# Antibody design against a YokE-like PH domain

The target is a YokE-like PH domain-containing protein from Alkalihalobacillus trypoxylicola.

Target sequence: MLPIVKQKCVEIRQEIHWTEKRIIESSFHIILDKKQLLIKDEKIPISKILDISYRIDQKQSSIGYLYLHTIHGVRTFHIREDPTYFIEIFKKIRSETEQYG

Starting antibody Fv, each chain numbered sequentially: VH: QVQLVQSGAEVKKPGESVKVSCKASGYIDRTLQIHWVRQAPGQGLEWMGWIYIYYGVPQYNEKFKGRVTITADKSTSTAYMELSSLRSEDTAVYYCARNGPALDYWGQGTTVTVSS VL: DIQMTQSPSSLSASVGDRVTITCKASQNINDQLAWYQQKPGKAPKLLISSAFILQSGVPSRFSGSGSGTDFTLTISSLQPEDFATYFCQQSFSGSLTFGQGTKVEIK

Here is the predicted structure of the unmutated complex.
């Protein structure tokens, strides 16, 4: 039985307060189960996901990248937390999905 | 570390086809994407499409009306772009570039000249 | 399709000047924007990804800002090697779209 797993992602935007620019960071989770990946309200079936990859700067507090490789293109997410367990579970789910079809 | 080497310049006549190759070397993994971007003389950059070399799954810019075919040979880590029914406005430098969403390494470019 | 509009089309500047180039998307692309530098006869070079993240080896005088539809590339103190054409590029949709370019020339 494969767990439901989450990966915390960050969003960065700038707000202009009079003459000043400020960086605002918020977060959300992408949620993976055996059927799909949920991105906020968007659902992507496992069958449409080819792979998940990442790059993390070795410096602490740096923003890393998570790449969702789909048949329709690449989705990019900013991450600060290690995604390797999330990716491991995806690979196990993908393997079971390919077995059945 | 990854290098992209493209095939040499081509001179073609209208109505012919051209096939440009892009060989990737260095560290290669299953997520390697190769994008094709062209630039007409004095013009900006125009994305043509991309392929996952390992998975062989391409995506195309609809503008090219099915004239473009992007393929890959994963055993040689090489992507190909074939543009058919050439017109004089297809004269351009054709680049391959790796990855997405940001294209972090680019090939040297292949000049294709279409003249009557 | 998402259209990317750069301003200005060209500018003249002196070494040491602060240069600002803008890029406007026809719809919200979050922070999915890249900036490239291209010198004559050369392939483009990636400077900035995700609107503000400086690529390794790119001098700190380059910075990017913005989100949503309005984005800016800034060169804080222009150097001789910075005279080039600059392109923005969106990656929010399944297709990539480039701005038309901004040529930075010596005054």
């Amino acid at each position: 039985m494969l767990p439901i797993v989450k990966q915390k992602c960050v969003e960065i935007r700038q707000e202009i307060h009079w003459t000043e620019k400020r960086i605002i960071e918020s977060s959300f989770h992408i949620i993976l189960d055996k059927k799909q990946l949920l991105i906020k309200d968007e659902k992507i079936p496992i069958s449409k996901i080819l792979d998940i990859s990442y790059r993390i700067d070795q410096k602490q507090s740096s923003i890393g990248y998570l790449y969702l490789h789909t048949i329709h293109g690449v989705r990019t997410f900013h991450i600060r937390e290690d995604p390797t367990y999330f990716i491991e579970i995806f690979k196990k789910i993908r393997s079971e999905t390919e077995q059945y079809g | 570390q990854v290098q992209l080497v493209q095939s040499g310049a081509e001179v073609k006549k209208p109505g012919e086809s051209v096939k440009v190759s892009c060989k990737a070397s260095g560290y290669i993994d299953r997520t390697l994407q190769i994008h094709w971007v062209r630039q007409a003389p004095g013009q900006g950059l125009e994305w043509m499409g991309w392929i996952y070399i390992y998975y062989g799954v391409p995506q195309y810019n609809e503008k090219f009306k099915g004239r473009v075919t992007i393929t890959a040979d994963k055993s040689t880590s090489t992507a190909y772009m074939e543009l058919s029914s050439l017109r004089s406005e297809d004269t351009a430098v054709y680049y391959c570039a790796r990855n997405g969403p940001a294209l972090d390494y680019w090939g040297q470019g292949t000049t294709v000249t279409v003249s009557s | 399709d998402i259209q990317m509009t750069q301003s200005p089309s060209s500018l003249s500047a002196s070494v040491g000047d602060r240069v600002t180039i803008t890029c406007k998307a026809s719809q919200n692309i979050n922070d999915q924007l890249a900036w490239y530098q291209q010198k004559p006869g050369k392939a483009p070079k990636l400077l900035i990804s995700s609107a503000f993240i400086l690529q390794s080896g790119v001098p700190s005088r380059f910075s990017g800002s913005g989100s949503g539809t309005d984005f800016t590339l800034t060169i804080s103190s222009l150097q001789p090697e910075d005279f080039a054409t600059y392109f923005c590029q969106q990656s929010f949709s399944g297709s990539l779209t480039f701005g038309q370019g901004t040529k930075v020339e010596i005054k």

All structures and binding outcomes here are computed predictions, with no measured affinity behind them.

## Candidate 1

The starting design, our first incumbent, has no reliable placement on the target. What follows from swapping Y to R at heavy position 55 (CDR-H2) and R to I at heavy 98 (CDR-H3)?

Prediction: The candidate scores below the incumbent and is dropped. Its placement is also uncertain, so contacts cannot explain why.

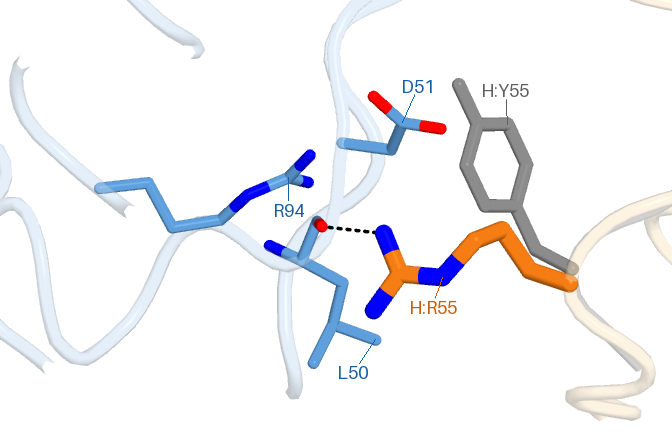
Heavy Y to R at 55 with target L50, D51 and R94, the old binder overlaid on the new pose (old side chain gray, new orange, target blue). In every panel, a dashed line is a polar contact in that particular model; a bond that most other predictions lack is treated as absent in the text.

## Candidate 2

With the original contacts unknown, how do N to D at heavy 99 (CDR-H3) and S to N at light 49 (framework) fare?

Prediction: The calculation disfavors the pair. Neither the added negative charge nor the amide comes with a dependable pose.

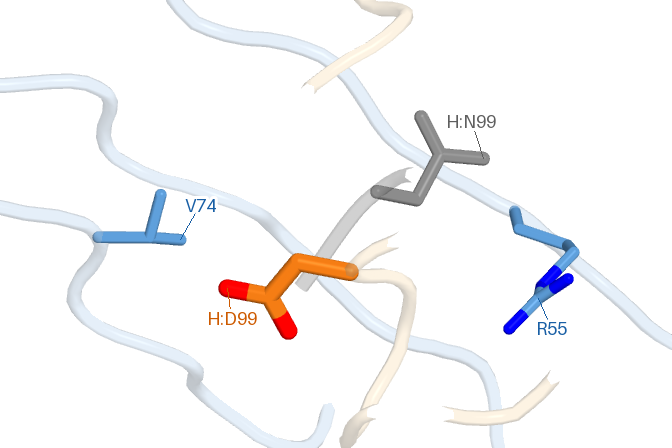
Heavy N to D at 99, with target R55 and V74.

## Candidate 3

What about Y to H at heavy 52 (CDR-H2) with D to Q at heavy 104 (CDR-H3)?

Prediction: A weaker binder is expected. Shrinking a ring and removing a charge leave the placement unresolved.

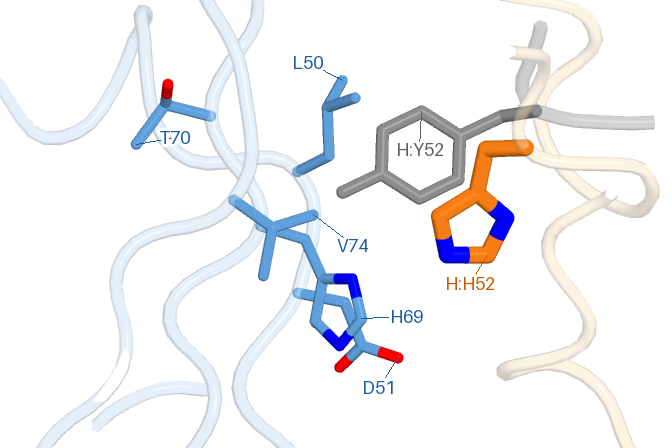
Heavy Y to H at 52, with target L50, H69 and V74.

## Candidate 4

How does Y to V at heavy 52 do alongside I to Y at light 53 (CDR-L2)?

Prediction: It scores below the incumbent. One ring is lost and another gained, with no trustworthy contacts to interpret.

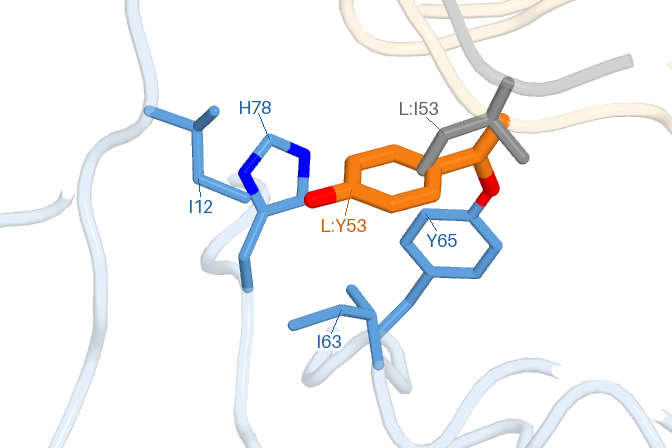
Light I to Y at 53, with target I63, Y65 and H78.

## Candidate 5

What happens with Y to M at heavy 52 and S to G at light 50 (CDR-L2)?

Prediction: This is disfavored and remains unplaced. Heavy Y52 may be worth keeping, though each replacement has come with another swap.

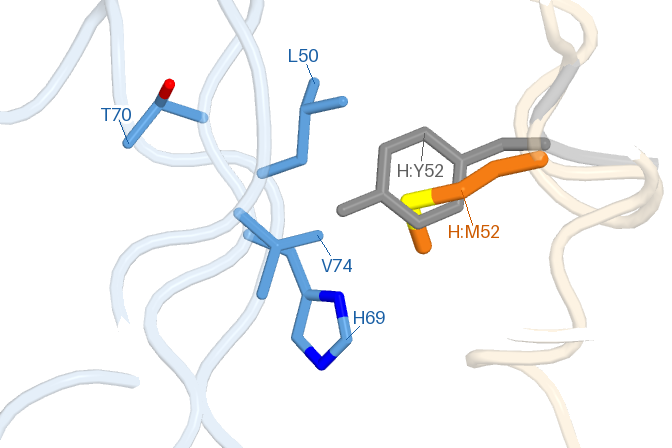
Heavy Y to M at 52, with target L50, H69 and V74.

## Candidate 6

Where do N to K at heavy 99 and F to V at light 52 (CDR-L2) leave the design?

Prediction: Below the incumbent, which is still the starting design. The pose is too uncertain to suggest a cause.

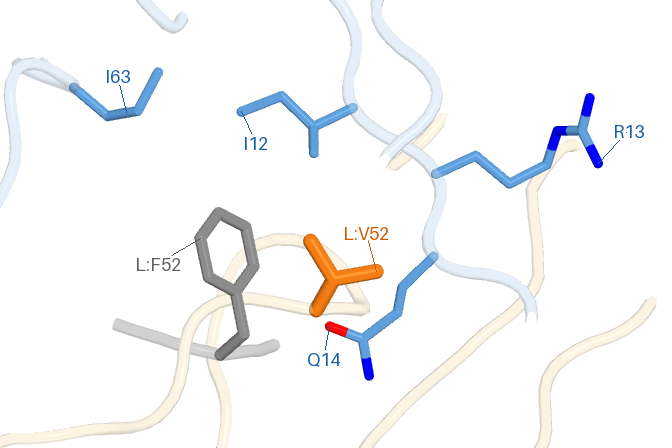
Light F to V at 52, with target I12, R13 and Q14.

## Candidate 7

Heavy T31 (CDR-H1) and G100 (CDR-H3) have no established partners. What do T to N at 31 and G to D at 100 bring?

Prediction: The candidate scores far above the incumbent and replaces it. Heavy N31 hydrogen-bonds to target D51 and rests against it and H69. Heavy D100 forms a salt bridge with target R55 and a hydrogen bond with Y67. These complementary polar contacts plausibly fix the antibody on the target's strands, though the swaps' shares cannot be separated.

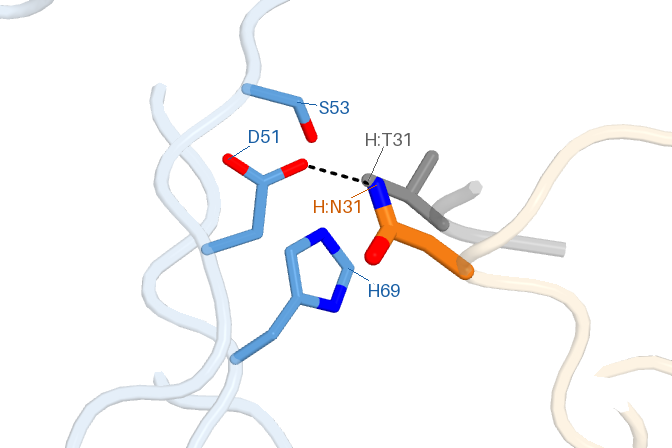
Heavy T to N at 31, with target D51, S53 and H69.

## Candidate 8

Heavy N99 grazes target V74, while light N30 (CDR-L1) has no lasting partner. How do N to L at heavy 99 and N to R at light 30 compare?

Prediction: A stronger binder is expected, and it becomes the incumbent. Heavy L99 settles against target V74, a nonpolar match. Light R30 forms a salt bridge with target E11 but also approaches the positive R75. Together the gains seem to outweigh that repulsion and a lost hydrogen bond from light S49 to target Y65.

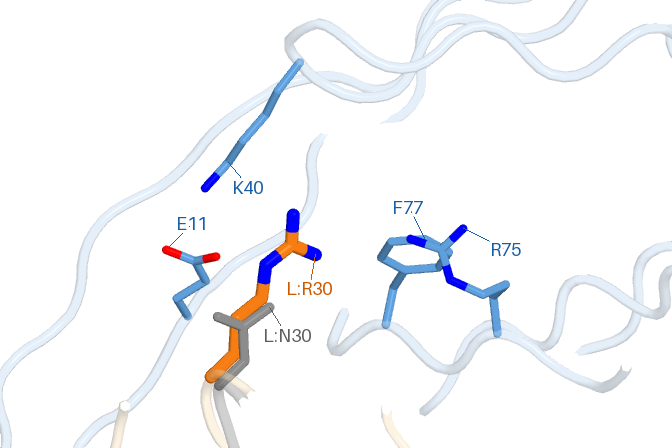
Light N to R at 30, with target E11 and R75.

## Candidate 9

Light S49 brushes target Y65, and light S56 (CDR-L2) holds nothing consistently. What comes of S to G at 49 and S to R at 56?

Prediction: The result is about level, so the incumbent stays. Light G49 loses the touch, while R56 forms a salt bridge with target D57. An exposed ion pair may gain little over contact with water.

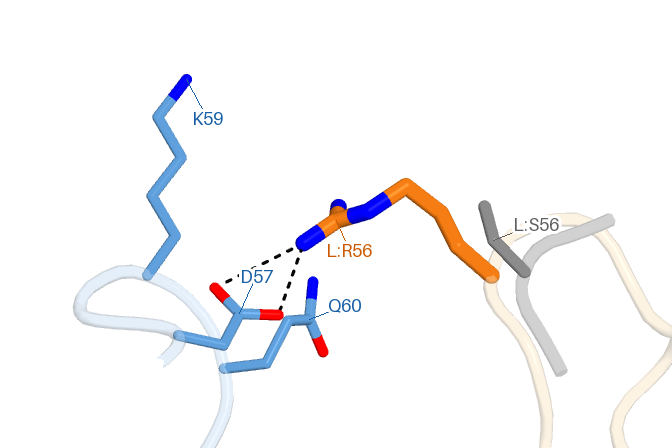
Light S to R at 56, with target D57, K59 and Q60.

## Candidate 10

Light Q32 (CDR-L1) just reaches target T76, and light I53 lies against target Y65. How do Q to K at 32 and I to F at 53 fare?

Prediction: The calculation disfavors them. Light K32 hydrogen-bonds to the target's T76 backbone, and light F53 trades target Y65 for I63 and H78. Meanwhile, light R30 loses its bridge to target E11, and light D31 its hydrogen bond to target H78. The new side chains may unsettle their neighbors.

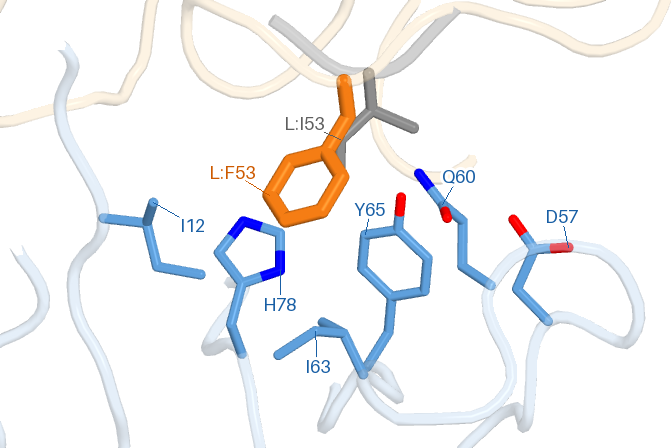
Light I to F at 53, with target I63, Y65 and H78.

## Candidate 11

In CDR-L3, light F92 skims target R75, and light G94 skims target H72 and G73. What follows from F to R at 92 and G to T at 94?

Prediction: A far weaker binder is expected. Light R92 finds no stable partner, while T94 presses on target H72. Repulsion from target R75, crowding at the H72 loop, or both could be responsible.

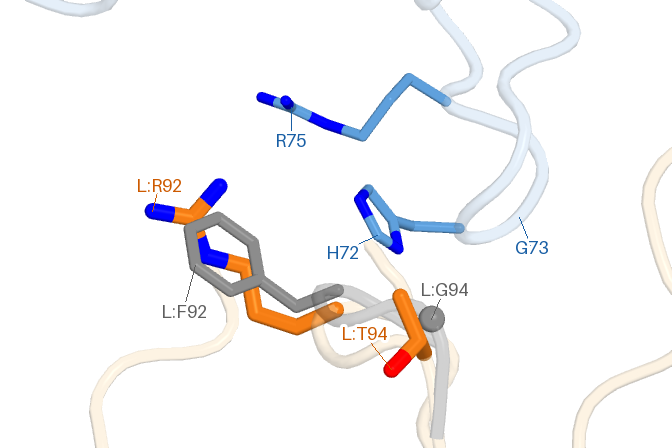
Light F to R at 92 and G to T at 94, with target H72, G73 and R75.

## Candidate 12

Heavy P58 (CDR-H2) makes no persistent contact, and light D31 (CDR-L1) hydrogen-bonds to target H78. What about P to T at heavy 58 and D to N at light 31?

Prediction: The pair scores above the incumbent and is carried forward. Heavy T58 still has no partner, and light N31 only brushes target I12 and H78. Contacts do not explain the gain; removing a charge or easing a backbone constraint might.

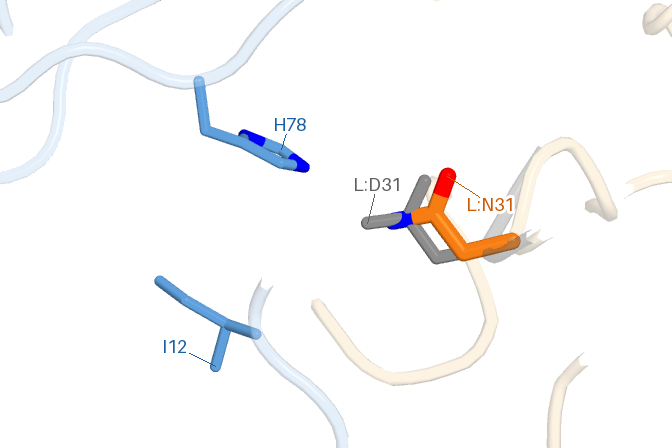
Light D to N at 31, with target I12 and H78.

## Candidate 13

Light S50 grazes target H78, and light F52 covers target I12 and Q14. What do S to L at 50 and F to I at 52 do?

Prediction: The calculation has no clear preference, and the incumbent stays. Light L50 nestles against target Y65, T76 and H78, while light I52 keeps the old partners. Light Q32 gains a hydrogen bond to the target's T76 backbone, but heavy P101 shifts from target Y65 to T76. Gains and losses may cancel.

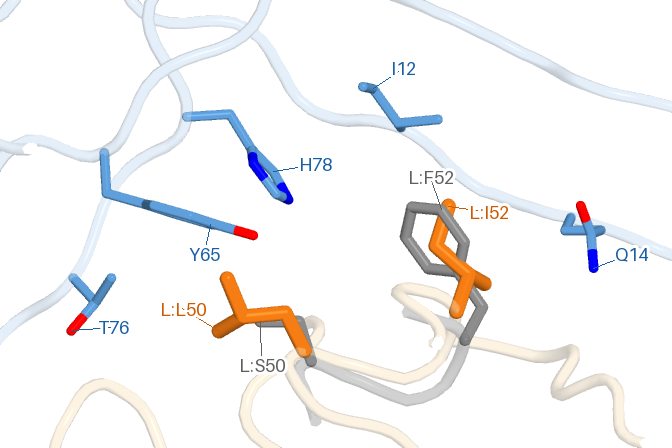
Light S to L at 50 and F to I at 52, with target I12, Q14, Y65, T76 and H78.

## Candidate 14

Heavy D100 bonds with target R55 and Y67, and light F52 meets target I12 and Q14. How does D to Q at heavy 100 fare with F to I at light 52?

Prediction: It roughly ties and is not kept. Heavy Q100 loses both bonds but leans on target Y67, and light I52 preserves its contacts. Heavy P101 reaches target T76, and light R30 no longer sits near target R75. Either these changes compensate or the salt bridge is dispensable here.

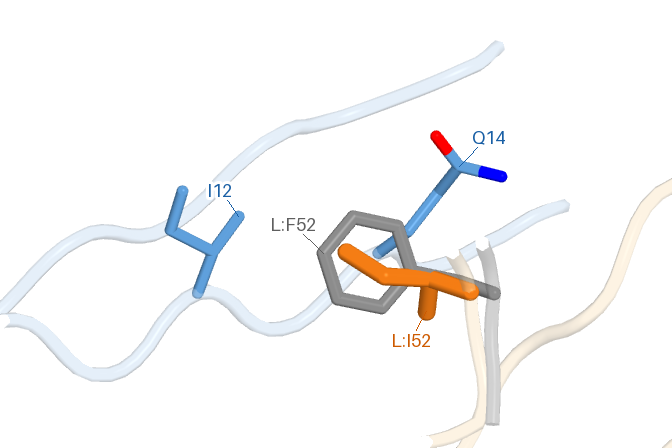
Light F to I at 52, with target I12 and Q14.

## Candidate 15

Heavy N31 engages target D51 and H69, while heavy P101 (CDR-H3) rests on target Y65 and Y67. What results from N to W at 31 and P to I at 101?

Prediction: Expected binding is about unchanged, so the incumbent stands. Heavy W31 retains the hydrogen bond to target D51 and extends to S53. Heavy I101 adds target T76, and heavy Y55 also hydrogen-bonds to target D51. These sites seem to accept bulk without rewarding it.

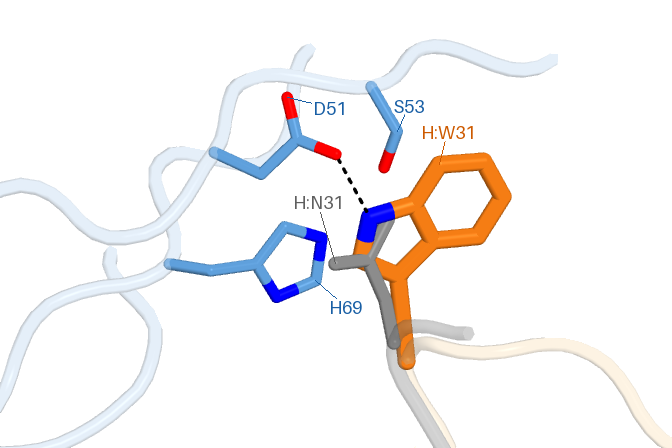
Heavy N to W at 31, with target D51, S53 and H69.

## Candidate 16

Heavy Q33 (CDR-H1) lightly meets target G73 and V74, and light G94 brushes target H72. What about Q to N at heavy 33 and G to S at light 94?

Prediction: The candidate scores below the incumbent. The shorter heavy N33 loses contact, while light S94 hydrogen-bonds to the target's H72 backbone. Glycine's small size or flexibility may matter at light 94, although neither replacement comes alone.

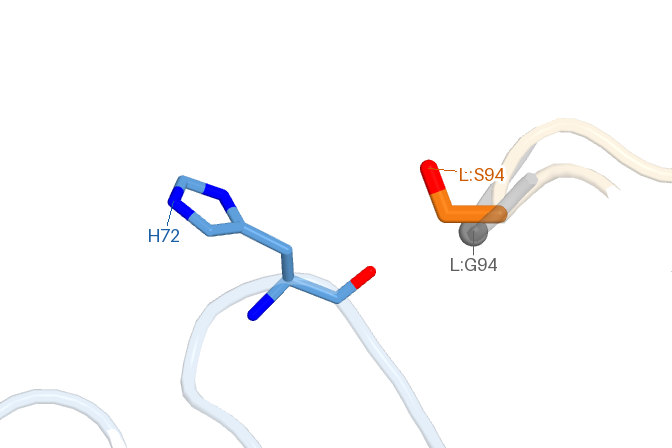
Light G to S at 94, with target H72.

## Candidate 17

Heavy L99 sits against target V74, and light F52 against target I12 and Q14. How do L to I at heavy 99 and F to V at light 52 compare?

Prediction: They come out about even and are not adopted. Heavy I99 loses target V74, while light V52 adds target R13. Heavy P101 leaves target Y65 and Y67 for T76, as heavy A102 reaches target Y65 and heavy L103 meets target R55. CDR-H3 appears to resettle at little cost.

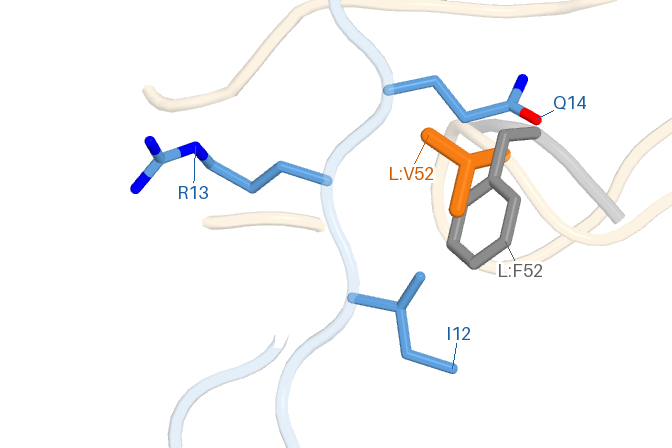
Light F to V at 52, with target I12, R13 and Q14.

## What the predictions favor

Candidate 12 is the best design, scoring far above the start with a confidently modelled interface. It carries heavy N31, T58, L99 and D100, and light R30 and N31.

Final sequence: VH: QVQLVQSGAEVKKPGESVKVSCKASGYIDRNLQIHWVRQAPGQGLEWMGWIYIYYGVTQYNEKFKGRVTITADKSTSTAYMELSSLRSEDTAVYYCARLDPALDYWGQGTTVTVSS VL: DIQMTQSPSSLSASVGDRVTITCKASQNIRNQLAWYQQKPGKAPKLLISSAFILQSGVPSRFSGSGSGTDFTLTISSLQPEDFATYFCQQSFSGSLTFGQGTKVEIK

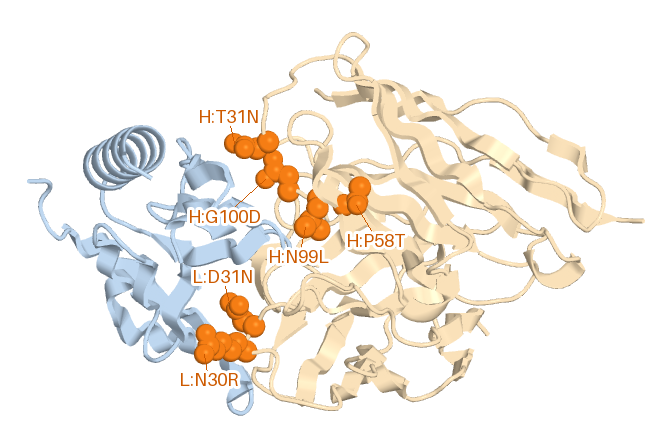
The final complex, target pale blue and binder pale orange, with side chains differing from the start as orange spheres.

The predictions favor a hydrogen-bond donor at heavy 31 for target D51, and aspartate or glutamine at heavy 100 against target Y67. Nonpolar residues suit the neighboring surface: heavy L99 meets target V74, and heavy P101 meets target Y65 and Y67. In CDR-H2, the aromatic and nonpolar W50, Y52, Y55 and V57 cover target L50, H69 and the I71 to G73 loop, with heavy Y52 also hydrogen-bonding to target H69.

On the light chain, position 52 accepts F, I or V against target I12 and Q14. Light I53 rests on target Y65, and the light G64 backbone hydrogen-bonds to target Q14. Light R30 belongs to a favored pair, but its bridge to target E11 is not evident in the final model.

With the caution that every swap has a companion, the calculation argues against replacing heavy Y52 or light G94, putting a ring at light 53, shortening heavy Q33, or adding positive charge at light 32 or 92. Extra contacts alone do not reliably improve predicted binding.